Researcher: The target is IscA2, a mitochondrial iron-sulfur cluster biosynthesis protein from Andalucia godoyi.

Target sequence: MMRFSRRFATLVSSSPDHIVLTPNCVSRLLKVTELKPTKYLRLAVQGGGCSGFSYVFSLEKGPNDDDIVVERQGARVVVDEGSMSLVRGSTVDFVEDMKSRSFQVTVNPNADFTCSCGTSFGLKV

Starting minibinder: SAERLRRRFRRAGLGRYFLRYAIEFIVRQAAENGDERRTVRIVRKQFGHNRDPEFQRQLRRAIRILRRYLQ

Predicted structure:
């Protein structure tokens, strides 16, 4: 069998069936990646211990095996299979205020609670 | 069913040590996929970043139960 074969990532449109990308998220992602080879924003969910789960954002050059790529107007957010089950139906925004500029998950229907900083959540049963 | 798997985890004492959030993720994956190899791969990948040795020890116990459940 092929040594270099990889499973294809699944490409889907931004929607509540996967994740919703806000206009601010789209605009910012396109701008910060304009001159970079890293065109994808990875949203990963880590943790699962006593503190719950945490969202982690990073820029990457492309998807891995079994990733789901959510696209809106050329902006691409990549989420692995496991993380998608934890964030499905969420909204990803870019939040700006006087001292903070960051991508955030602003609504997650899978969360029973979210910490005050918005970076951690507990999973509904 | 998902409740049968949760019950197996409770009998093994797993919910006490590395928390229900990891167990609930595992239960969701088992219900969604049903395939042992895929489910175990996803679970291992999801929690590979947790460097706590006790968490990893308990995760290995949970995976053993998961594999038997999915056979």

How does the binder sit?

Modeller: Its second helix lays Y21 and F25 against a hydrophobic patch that includes target F53, L86 and L123, with R28 hydrogen-bonding to target N110. On its third helix, R38 and R41 form salt bridges with target E81, while Q46 and F47 lie by the target's glycine-rich loop, G47 to G52. Every structure and outcome here is a model's prediction, plausible but untested by experiment.

Researcher: What does R16K+Y21H+F25A+Q46M do? R16 has no steady contact, Y21 and F25 share target F53, and binder Q46 hydrogen-bonds to the target's backbone.

Modeller: Predicted affinity rises, making this the running best. H21 gains a hydrogen bond to the backbone of target L123, A25 still touches target F53 and L86, and M46 packs against both. Methionine may use space that phenylalanine vacates, but no change is isolated.

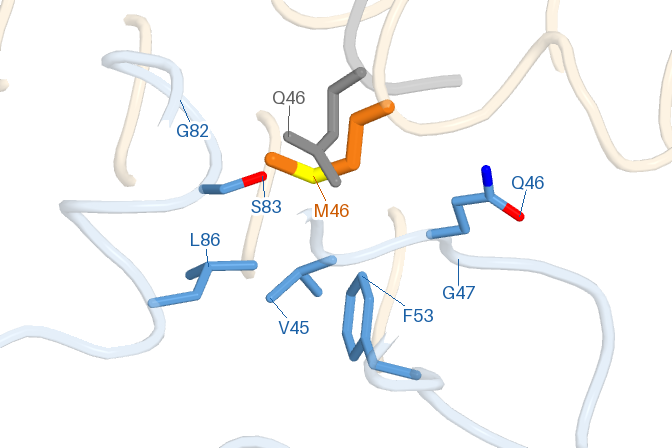
Q46M near target G47, F53 and L86, with the old side chain gray, the new orange and target residues blue. The close-ups each come from a single predicted structure, whose polar contacts are dashed; the text goes by what most predictions agree on, which may be fewer bonds.

Researcher: What about L19N? That loop leucine only grazes target G49.

Modeller: It is predicted to diminish binding sharply. N19 brushes target S51 and G52, while R28 loses target L86 and M46 loses target G82. Such small shifts hardly explain the drop.

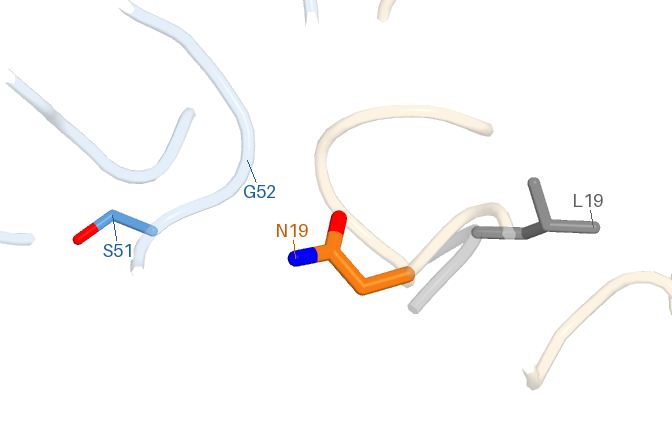
L19N beside target S51 and G52.

Researcher: And F18Y+H21Y+M46T+F55L? F18 has no steady partner, H21 bonds to target L123, M46 covers the hydrophobic patch, and F55 rests on target G48.

Modeller: Predicted binding is reduced. Y21 packs broadly but lacks the hydrogen bond, T46 keeps only a backbone bond to target G47, and L55 loses contact. The shorter side chains at 46 and 55 probably cannot reach.

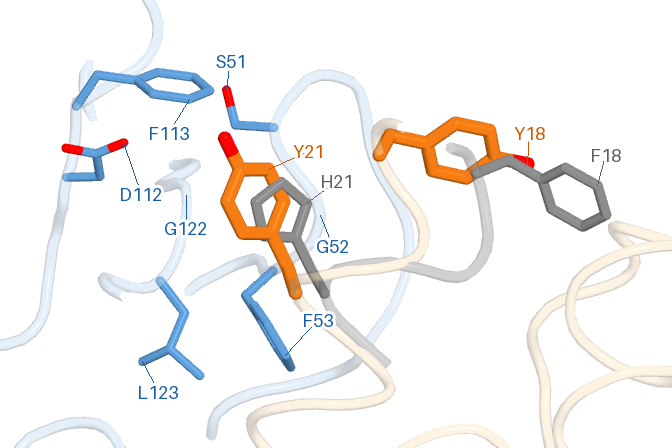
H21Y and F18Y, with target F53, F113 and L123.

Researcher: What of M46Q alone, replacing the methionine on target F53, G82 and L86?

Modeller: Predicted affinity falls. Glutamine hydrogen-bonds to the backbone of target G82 but leaves F53 and L86, suggesting that nonpolar packing is worth more here than an extra polar bond.

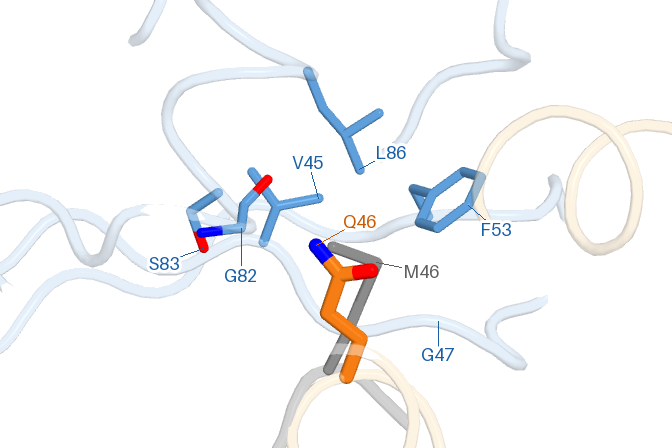
M46Q among target F53, G82 and L86.

Researcher: How does Y17F+H21N+E32I+M46L fare? Y17 has no steady contact, E32 skims target S85, and H21 and M46 both touch target F53.

Modeller: It is less likely to bind, by the model. F17 reaches target C50, but N21 loses target F113, G122 and L123, and L46 loses target F53 and G82. Either loss could be responsible.

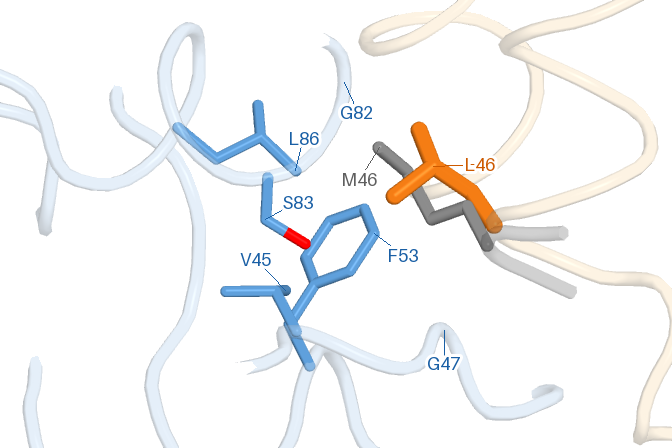
M46L near target G47, F53 and L86.

Researcher: What happens with F9L+L19N+F55Y+Q58D? F55 packs against target G48, L19 grazes target G49, and the others lack steady partners.

Modeller: Predicted binding is improved, and this becomes the running best. Y55 stays on target G48, Y17 joins it, and E24 meets target L123, though H21 leaves target F53. The new residues' contacts don't explain the gain. L19N, costly alone, is carried forward, so its effect evidently depends on context.

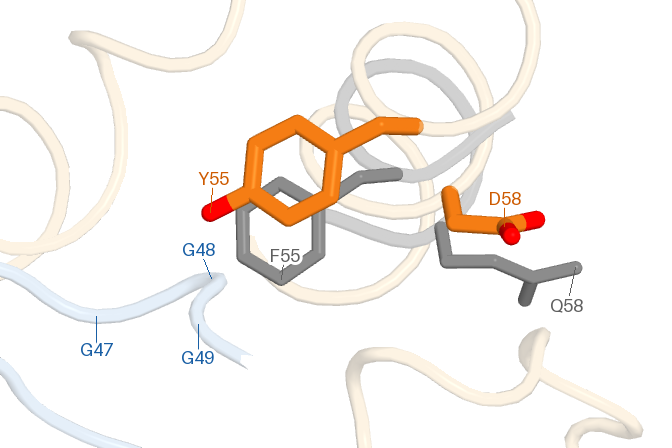
F55Y and Q58D, with target G47, G48 and G49.

Researcher: And A22R, where the second-helix alanine just brushes target F53?

Modeller: Predicted affinity falls steeply. Arginine hydrogen-bonds to the backbone of target G49, S51 and G52, but Y17 loses target G48 and H21 loses target F113. Its bulk may disturb the neighbours, and partly burying a charge is costly.

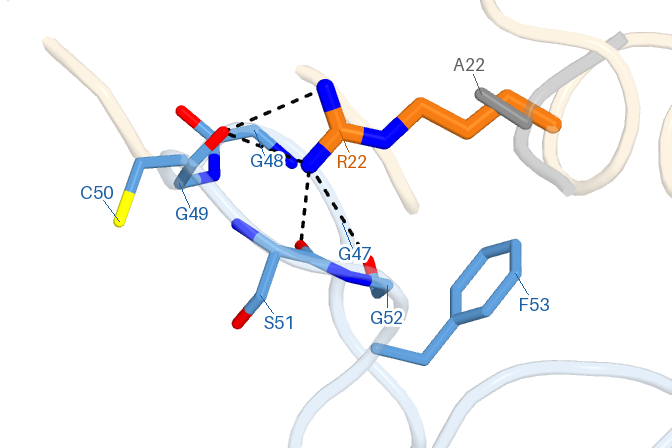
A22R against the target's G47 to F53 stretch.

Researcher: What about R28H? The arginine bonds to target N110 and the backbone of S85, and lies against target L86 and L123.

Modeller: The design is much less likely to bind, by the model. Histidine only grazes target S85. It apparently lacks arginine's combination of a long stem for packing and a tip that donates hydrogen bonds.

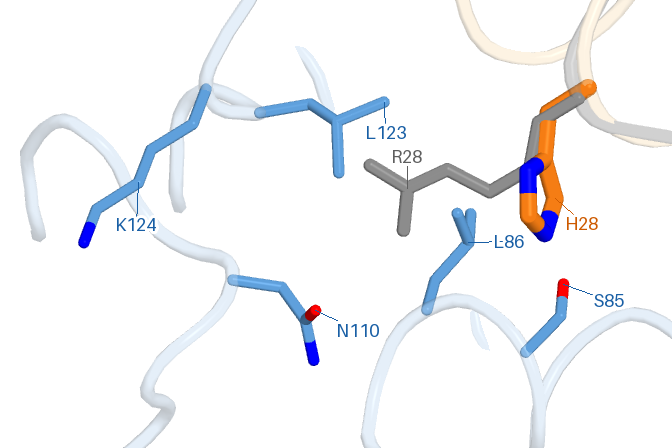
R28H with target S85, L86, N110 and L123.

Researcher: And H21Y+Q29R+M46P+P53R? H21 bonds to target L123, Q29 to target G82 and S85, M46 covers the patch, and P53 has no steady contact.

Modeller: Predicted binding is greatly reduced, and the model cannot place the binder reliably. Proline at 46 is one suspect, since it removes the methionine and can disrupt the third helix.

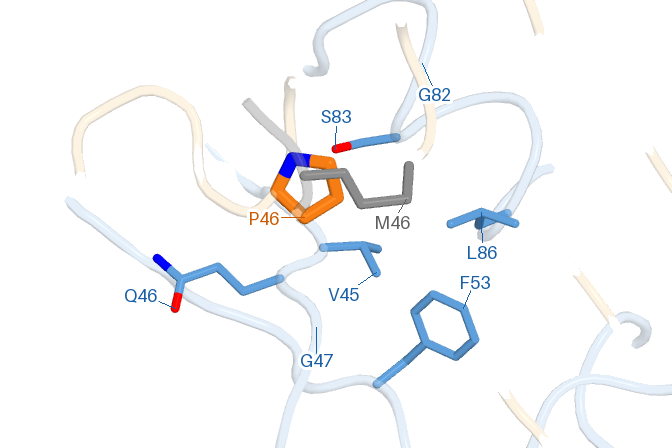
M46P with target G47, F53 and L86.

Researcher: What does Q29L do to the glutamine's hydrogen bonds with target G82 and S85?

Modeller: The change is predicted to boost binding, giving a new running best. Both bonds go, but leucine packs against target G82, and binder E32 takes over bonding to target S85. Glycine leaves its backbone exposed, and a nonpolar cover plausibly suits it.

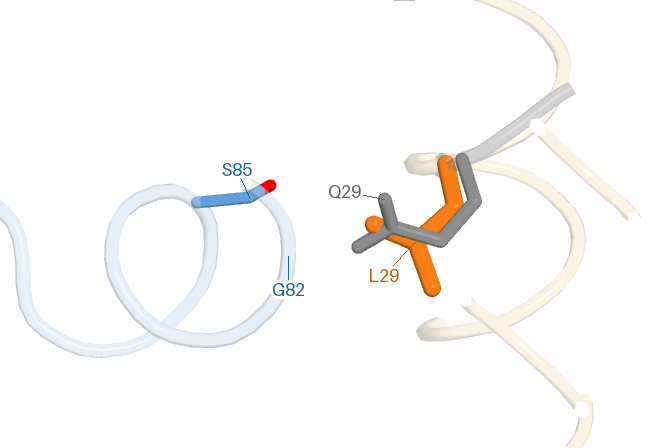
Q29L beside target G82 and S85.

Researcher: How about Y17K+R37K+F47T+H49F? Y17 lies along target G48 to C50, R37 has no steady partner, F47 touches target G47 and F53, and H49 bonds to target Q46.

Modeller: Predicted affinity drops heavily, with no dependable pose. Removing the rings at 17 and 47 may strip the flat surfaces that fit against the glycine loop.

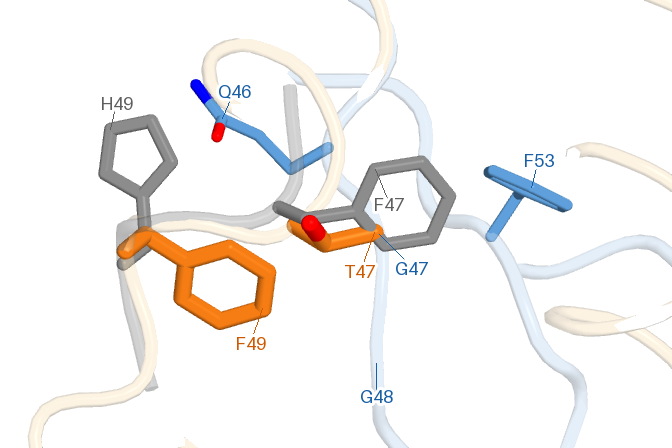
H49F and F47T near target Q46, G47 and F53.

Researcher: And E24Q+E32V+I42R+N50D? These residues meet the target at L123 and V125, S85, E81 and G48, respectively.

Modeller: Predicted binding is essentially unchanged, so the running best stands. Q24 keeps its packing and binder R42 forms a salt bridge with target D66, while V32 and D50 lose their hydrogen bonds. Gains and losses may cancel.

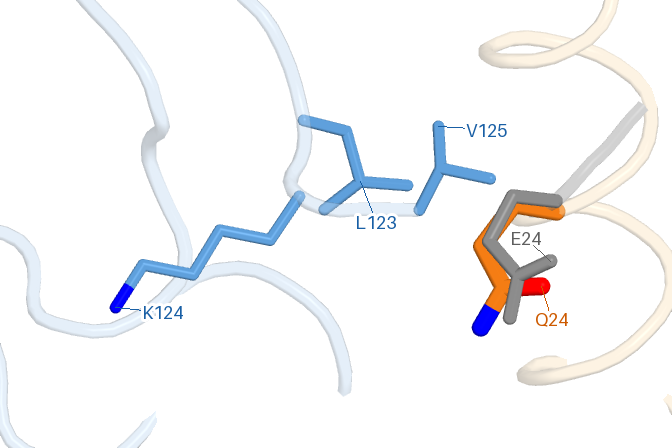
E24Q beside target L123, K124 and V125.

Researcher: What of N50Y, replacing the loop asparagine that bonds to the backbone of target G48?

Modeller: Predicted affinity falls. Tyrosine finds no steady contact, and L29 leaves target G82. A small polar residue seems to fit this loop better.

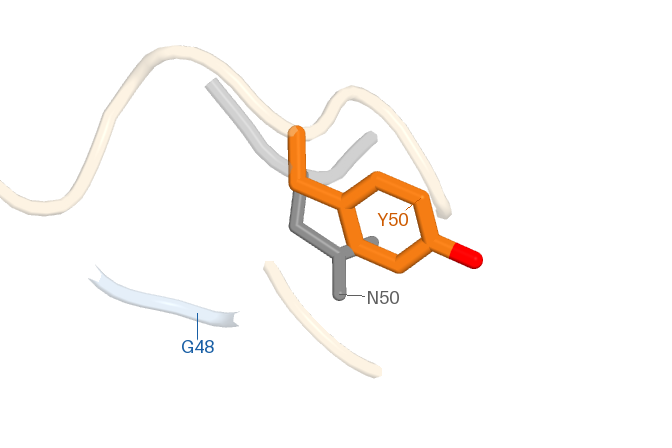
N50Y near target G48.

Researcher: What about R37F+R38V+R41A+F47L? R38 and R41 pair with target E81, F47 touches target G47 and F53, and R37 has no steady contact.

Modeller: It is far less likely to bind, by the model, and its placement is uncertain. Losing the positive charges beside target E81 is a likely cause, though F47L could contribute.

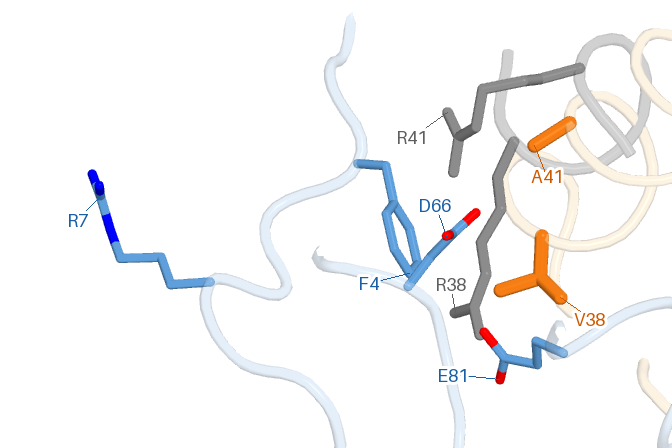
R38V and R41A with target D66 and E81.

Researcher: And K16R+E24R+R28Y+K45H? K16 grazes target C50, E24 touches target L123 and V125, R28 bonds to target S85 and N110, and K45 sits near the like-charged target R42.

Modeller: Predicted binding is sharply reduced. Y28 packs against target L86 and L123 without arginine's hydrogen bonds, R24 only skims target V125, and Y17 leaves the glycine loop. This fits a need for arginine at 28, without isolating it.

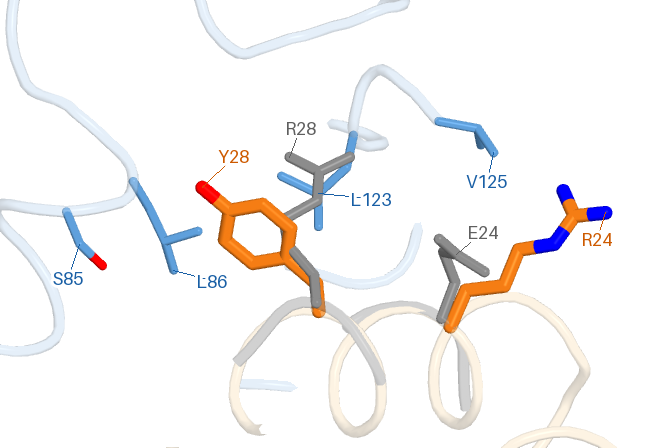
R28Y and E24R near target S85, L86, L123 and V125, with the old binder laid onto the new pose.

Researcher: What does R38K do at the salt bridge with target E81?

Modeller: Predicted affinity holds about level, and R38 is retained. Lysine makes the same bridge, so positive charge seems to be what counts.

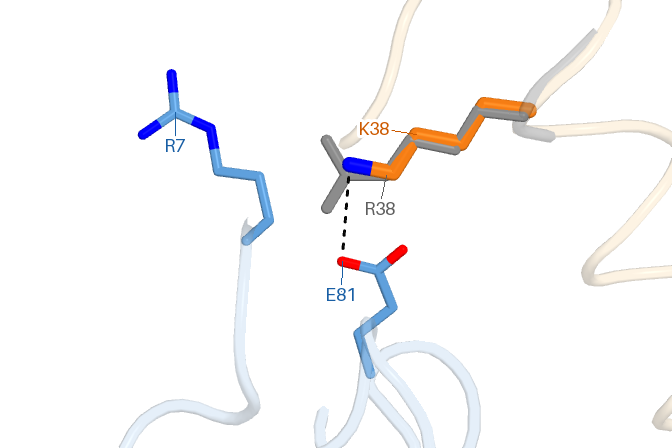
R38K with target R7 and E81.

Researcher: How does H21Y+A22H+L29M+M46Q fare? H21 bonds to target L123, A22 brushes target F53, and L29 and M46 share target G82.

Modeller: It is predicted to diminish binding greatly, leaving no trustworthy pose. M46Q is already unfavorable alone, and histidine may crowd position 22, as arginine seems to.

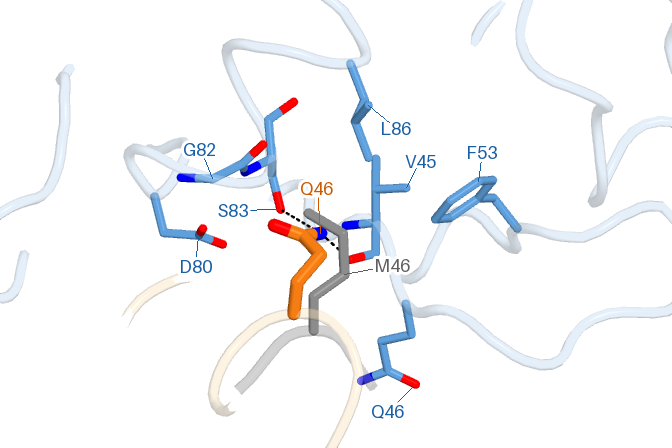
M46Q near target F53, G82 and L86.

Researcher: And A25M+R37Q+I42E+K45S? A25 touches target F53 and L86, I42 rests on target E81, K45 is near target R42, and R37 has no steady partner.

Modeller: Predicted affinity plunges, and the model settles on no reliable arrangement. M25 may compete with M46 for space, and E42 could repel target E81.

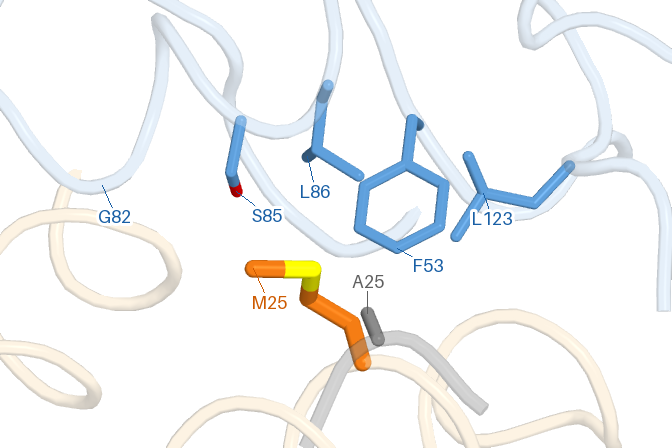
A25M among target F53, L86 and L123.

Researcher: What about R20Y+E24K+I42L+H49K? R20 and E24 touch target V125, I42 rests on target E81, and H49 bonds to target Q46.

Modeller: Predicted binding is much reduced. Y20 loses contact and K49 loses the hydrogen bond, although K24 bonds to the backbone of target L123 and L42 still packs. These contacts only partly explain the fall.

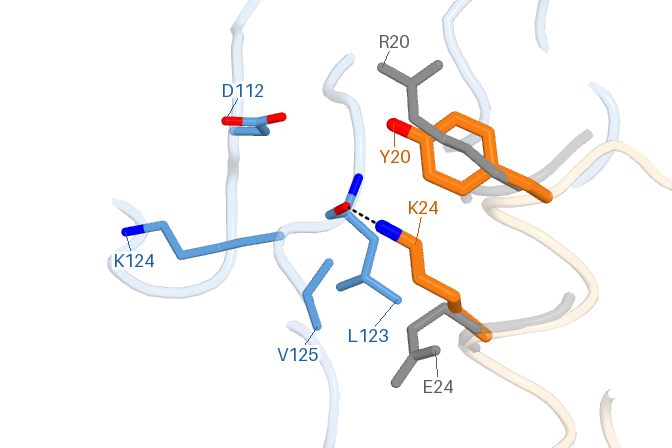
E24K and R20Y near target L123, K124 and V125.

Researcher: Which design is best overall?

Modeller: The one carrying F9L+R16K+L19N+Y21H+F25A+Q29L+Q46M+F55Y+Q58D. It has a confidently modelled interface and is predicted to bind far better than the start.

Final sequence: SAERLRRRLRRAGLGKYFNRHAIEAIVRLAAENGDERRTVRIVRKMFGHNRDPEYQRDLRRAIRILRRYLQ

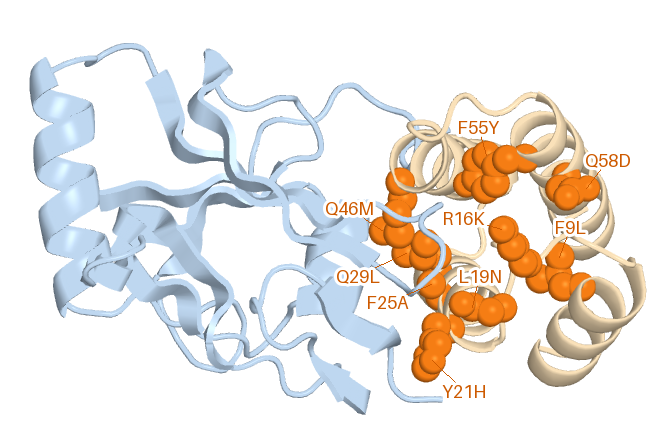
The final complex, target pale blue and binder pale orange, with side chains that differ from the start as orange spheres.

Researcher: What does this target want from a binder?

Modeller: Single changes give the clearest evidence. The predictions favor methionine at 46 on target F53 and L86, leucine at 29 over target G82, arginine at 28 reaching target S85 and N110, alanine at 22, and asparagine at 50 by target G48. Either arginine or lysine serves at 38, opposite target E81.

Combined changes suggest, less firmly, histidine at 21 against target L123, a small residue at 25, positive charge at 41, and aromatic rings at 17, 47 and 55 along the glycine loop. The predictions argue against bulk at 22 or 50, rings at 28, acid beside target E81, and trading nonpolar packing for extra hydrogen bonds.